User: The target is a heavy-metal-associated domain-containing protein from Geothrix: MSSSITLSVPTMTCGHCVSTIRKALLGLGLAEARIDLKAKEVRIAAPASAVPGVLAALSAEGYPATTL
The starting binder is a nanobody, numbered sequentially along its chain: EVQLVESGGGTVQPGGSLRLSCEVSGTSILILRAGWDRQAPGKQRELVATIYIIGKIEYADSVKGRFAISRDKDKNTVYLEMNNLKPEDTAVYYCDVLTFDLRTRSAEHSWGQGTQVTVSS

A model of the two together, with the target as the first chain:
Amino acid sequence: MSSSITLSVPTMTCGHCVSTIRKALLGLGLAEARIDLKAKEVRIAAPASAVPGVLAALSAEGYPATTL
Amino acid sequence: EVQLVESGGGTVQPGGSLRLSCEVSGTSILILRAGWDRQAPGKQRELVATIYIIGKIEYADSVKGRFAISRDKDKNTVYLEMNNLKPEDTAVYYCDVLTFDLRTRSAEHSWGQGTQVTVSS
């Protein structure tokens, strides 16, 4: 069972950032993720148990994130 | 660093079954994605099955309905149950994992040494 989870990604400031974040999320199976550059937010469908791993993967790419 | 221990290969007749195992060693690691690739003689390595940290599973079309990937969270072990095996499944199967080390905050992509699966009459 997945839930909709919104992540704040304050360092996502440009289109290149969006591309990098999308590639990282694809590597986690999150092809349907929605990335909102203006809001600096990423919305994903994932079980809560997976969230620490998603945050870890984004942090490894230089995009530390927090859940909202 | 992460170490992988693969097992479970062997020789079976067409229609037979095998279960491959891949134990991922290490403390303070997360498996972000794990799966199996295979390479038959003279062919390019191909992705067979993947299980993602979010629980999503993907299979190559050629193995759908016959192979099942799963993971044992308690043992950091990934399994590939292979049923109704065919001669074209003959290959070396490699465990293929992406891990994150919680201490060093870094990701690592690792492959095993491979295990032979032979399907012959």
Where do they meet?

Expert: On a largely nonpolar patch of the target, formed by the helix and loop around G27 to L30 and a helical stretch from A50 to E61. All structures and binding effects here are predictions, and none of these binders has been made or tested.

User: What does L32R in the binder's CDR1 do?

Expert: It is predicted to weaken binding. L32 rests against target L28 and G53, whereas arginine leaves the binder without a reliable pose. A long, charged side chain probably suits this nonpolar spot poorly.

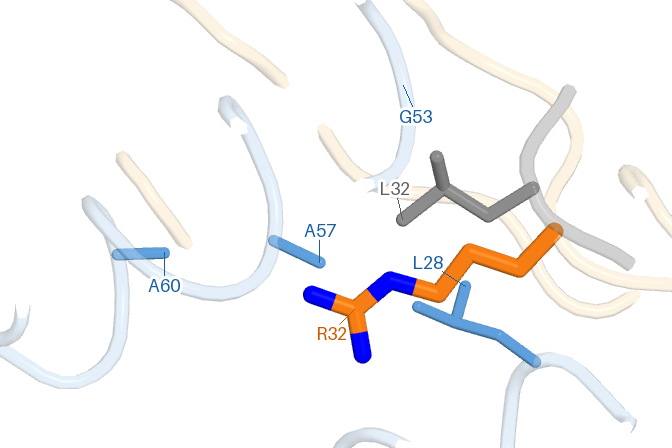
L32R near target L28, G53, A57 and A60, with the old side chain gray, the new one orange and target residues blue. Only one of the repeated predictions is pictured each time, with dashes for its possible hydrogen bonds; some don't hold up in repeat predictions, and the text doesn't count them.

User: And L32I?

Expert: This is predicted to be harmful, and no convincing pose emerges. Isoleucine is similarly hydrophobic but branches closer to the backbone, so the fit against target L28 and G53 may depend on leucine's shape.

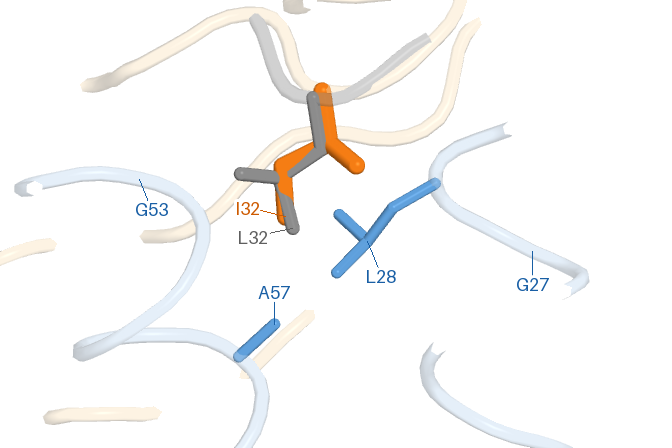
L32I beside target G27, L28, G53 and A57.

User: What about I54N in CDR2?

Expert: The mutation is predicted to destabilize the complex. I54 covers target G29 and L30, and with asparagine the placement becomes uncertain. A polar amide is probably a poor substitute for that hydrocarbon contact.

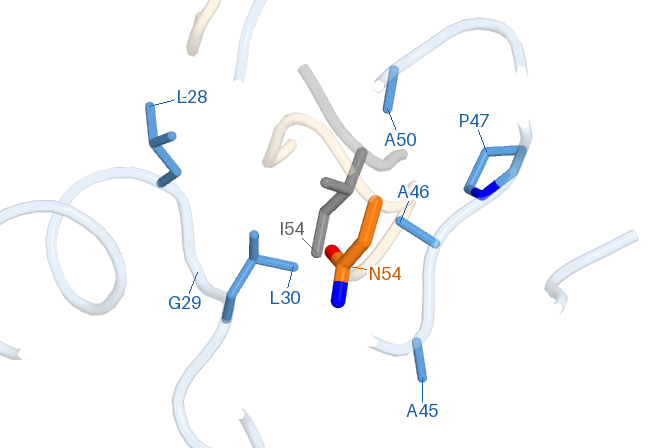
I54N with target G29, L30, A46 and P47.

User: How does L32H fare?

Expert: It is predicted to weaken binding, with no dependable pose. Histidine's flat, polar ring presumably cannot match leucine against target L28 and G53.

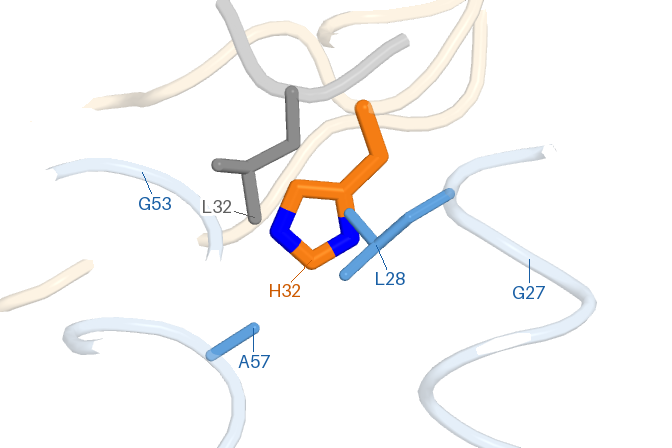
L32H near target G27, L28, G53 and A57.

User: What about Y52T in CDR2 with R105Y in CDR3?

Expert: The pair is predicted to be harmless, but the pose changes. Y52 lies across target G27, L28 and G29, while T52 touches and hydrogen-bonds to E61. R105 only grazes target S59, while Y105 sits against S49 and A50. The new arrangement offers no clear advantage, so the starting design remains the baseline.

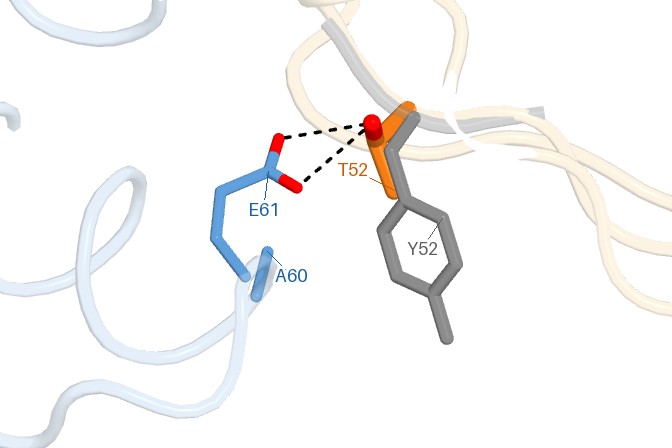
Y52T near target A60 and E61, with the old binder laid onto the new pose.

User: And Y52F with I54M?

Expert: Together they are predicted to be harmful, leaving no trustworthy pose. The ring over target G27 to G29 loses its hydroxyl, and the side chain on G29 and L30 becomes more flexible. Either could be responsible.

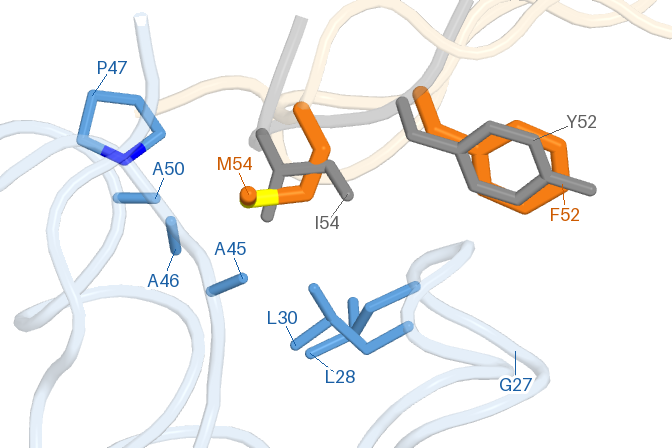
Y52F and I54M with target G27, L28, L30 and P47.

User: What happens with Y52I and, in CDR3, F100V?

Expert: This variant is predicted to destabilize the complex and has no clear pose. It removes the aromatic rings covering target G27 to G29 and target A56 and A60. Smaller, branched side chains may cover those shallow surfaces poorly, though the two effects cannot be separated.

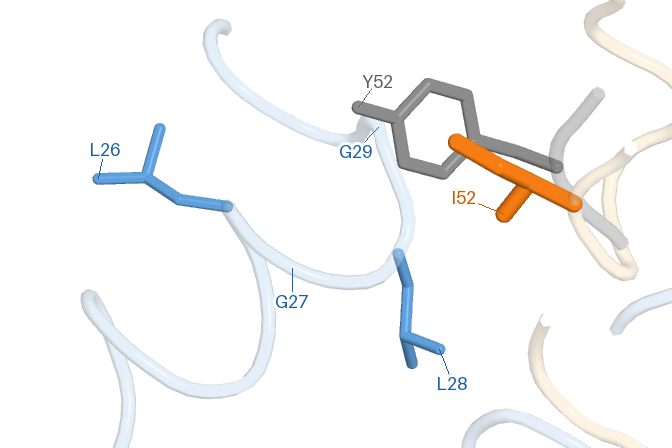
Y52I beside target L26, G27, L28 and G29.

User: How about I53V with I54V?

Expert: Shortening both is predicted to weaken binding. I53 touches target A50 and I54 touches G29 and L30, but the valine variant finds no reliable placement. One or both positions may need the extra reach.

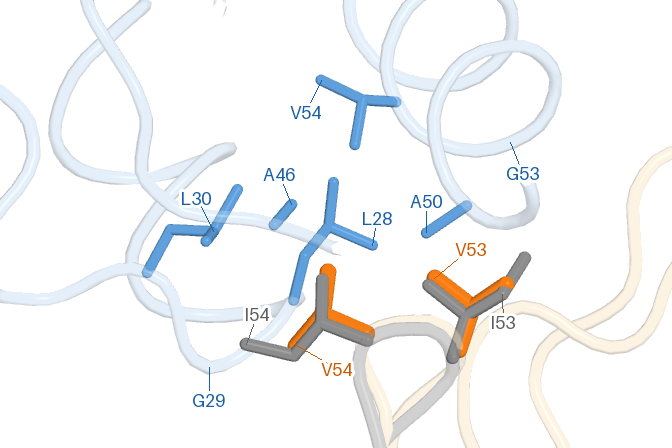
I53V and I54V with target L28, G29, L30, A50 and G53.

User: And I57L in CDR2 with L98R in CDR3?

Expert: These are predicted to strengthen binding, and the variant becomes the baseline. Neither position contacts the target steadily, before or after. Elsewhere, binder I53 gains contact with target L28, while binder R33 loses its hydrogen bond to the backbone of target G27. The effect may be indirect, and neither mutation can be credited alone.

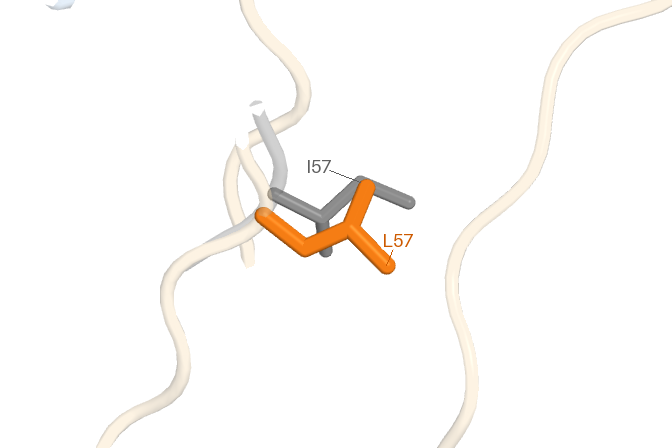
I57L, with no target residue close enough to be drawn.

User: What does A107I do in CDR3?

Expert: It is predicted to stabilize the complex and is carried forward. Alanine makes no lasting contact, whereas isoleucine reaches target A57 and A60, and binder I53 also gains contact with target G53. The larger side chain probably buries more of the alanine-rich helix face.

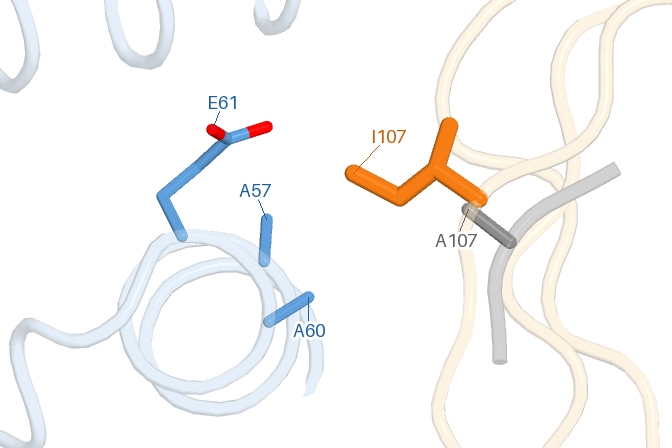
A107I beside target A57, A60 and E61.

User: What about R33T in CDR1 with Y52D?

Expert: The combination is predicted to weaken binding greatly, with no credible pose. R33 now only brushes target G27, while Y52 covers G27 to G29. Swapping that ring for a short, charged side chain is a plausible cause, but R33T may contribute.

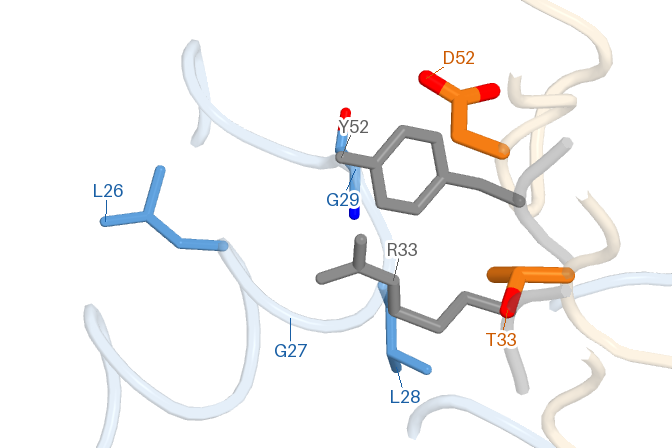
R33T and Y52D near target L26, G27, L28 and G29.

User: And F100Y with S106R, both in CDR3?

Expert: They are predicted to be helpful, and both join the baseline. Tyrosine keeps phenylalanine's contacts with target A56 and A60, and neither residue at 106 touches the target steadily. The contacts do not explain the gain or show which mutation supplies it.

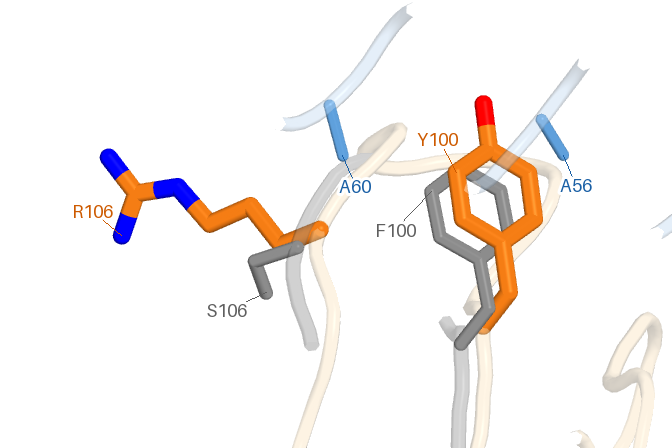
F100Y and S106R with target A56 and A60.

User: How does L32V fare?

Expert: It is predicted to destabilize the complex severely, leaving the pose unresolved. Valine is shorter than leucine and branches early like isoleucine, so it probably cannot fill the space against target L28 and G53.

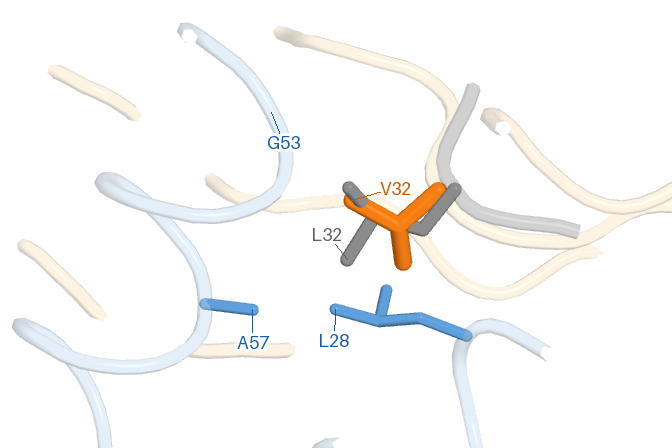
L32V beside target L28, G53 and A57.

User: What about L30I in the binder's CDR1?

Expert: This is predicted to strengthen binding and enters the baseline. Leucine only skims target G53, whereas isoleucine settles against it. Glycine has no side chain, so the branch near isoleucine's backbone may fit closely against the helix.

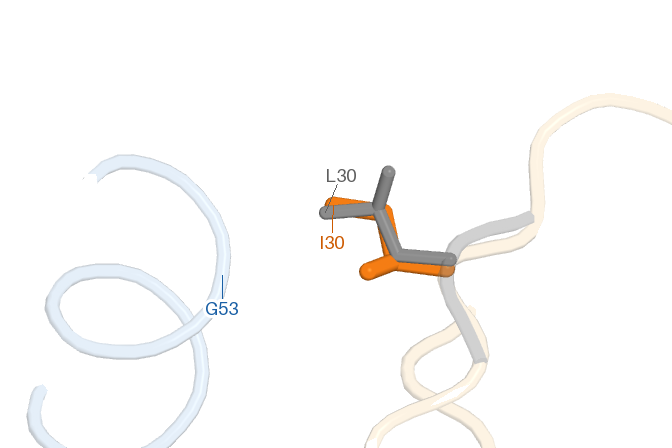
L30I next to target G53.

User: And L32V with I53D?

Expert: The pair is predicted to be very harmful, with no reliable pose. In this baseline, L32 touches target L28, G53 and A57, and I53 touches L28, A50 and G53. Aspartate would put a charge on that nonpolar surface, but L32V alone could account for the outcome.

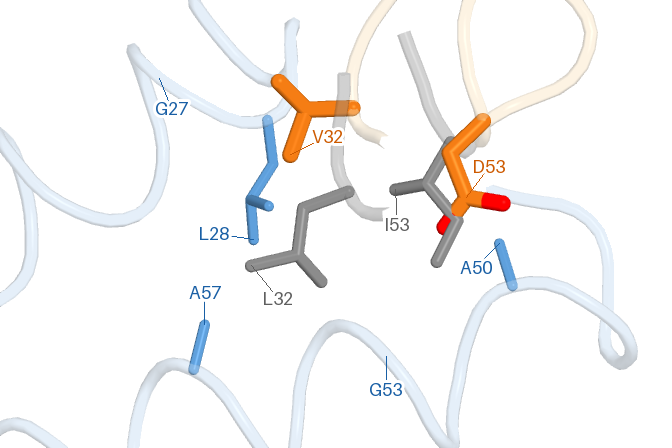
L32V and I53D with target L28, A50, G53 and A57.

User: What does Y100R do?

Expert: It is predicted to weaken binding sharply, and the placement becomes uncertain. Phenylalanine and tyrosine both lie on target A56 and A60, which suggests that these alanines suit a flat ring better than a flexible, charged chain.

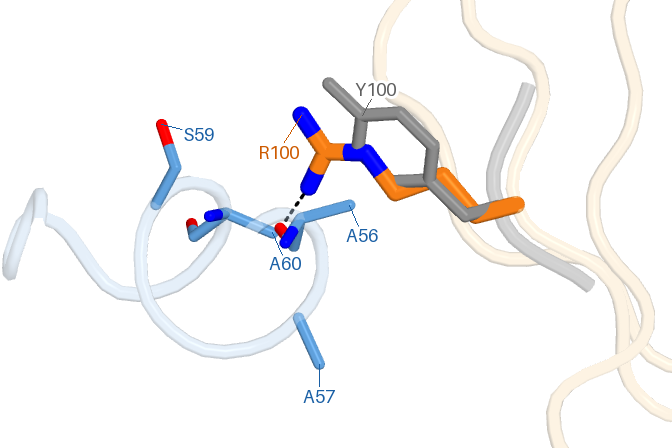
Y100R near target A56, A57, S59 and A60.

User: And L32V alone, now that the baseline carries I30?

Expert: It is again predicted to destabilize the complex severely, although this time there is a pose to inspect. V32 keeps target L28 but loses G53 and A57, and binder I30 also loses G53. This supports the idea that leucine's reach helps seat CDR1 on the helix.

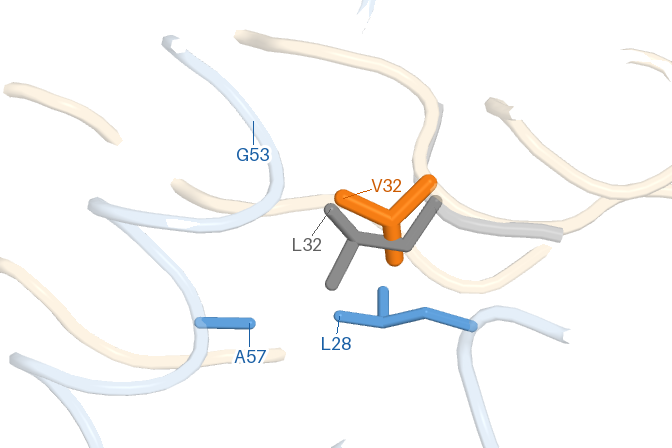
L32V against target L28, G53 and A57.

User: Which design is best overall?

Expert: The one carrying L30I, I57L, L98R, F100Y, S106R and A107I. It is predicted to bind far more strongly than the starting design, with a confidently modelled interface: EVQLVESGGGTVQPGGSLRLSCEVSGTSIIILRAGWDRQAPGKQRELVATIYIIGKLEYADSVKGRFAISRDKDKNTVYLEMNNLKPEDTAVYYCDVRTYDLRTRRIEHSWGQGTQVTVSS

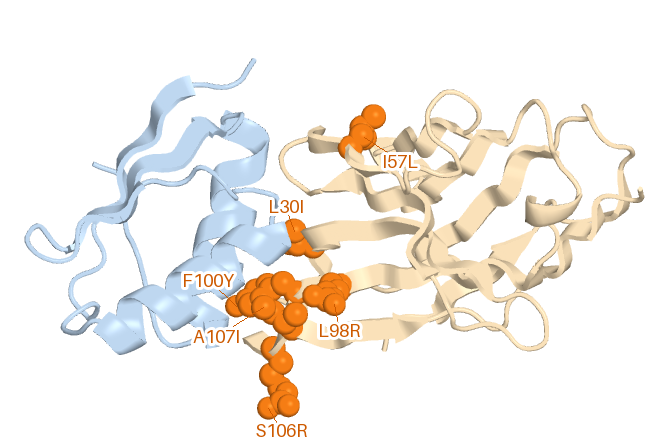
The final complex, with the target pale blue, the binder pale orange and side chains that differ from the start as orange spheres.

User: What does this target want from a binder?

Expert: The predictions favor closely fitted nonpolar contacts. In CDR1, they favor isoleucine at 30 against target G53, and leucine at 32 across L28, G53 and A57. Arginine, histidine, isoleucine and valine at 32 are all predicted to weaken binding.

In CDR2, the favored pose has Y52 over target G27 to G29, I53 on L28, A50 and G53, I54 on G29 and L30, and K56 against G29. The evidence at 52 and 53 comes only from paired mutations. In CDR3, the predictions favor an aromatic ring at 100 over target A56 and A60, and isoleucine at 107 on A57 and A60.

They disfavor charged or small polar side chains at 32, 54 and 100, and shortening the hydrophobic ones that carry the interface. The arginines gained at 98 and 106 make no steady target contact, so they give no reason to put charge on the patch itself.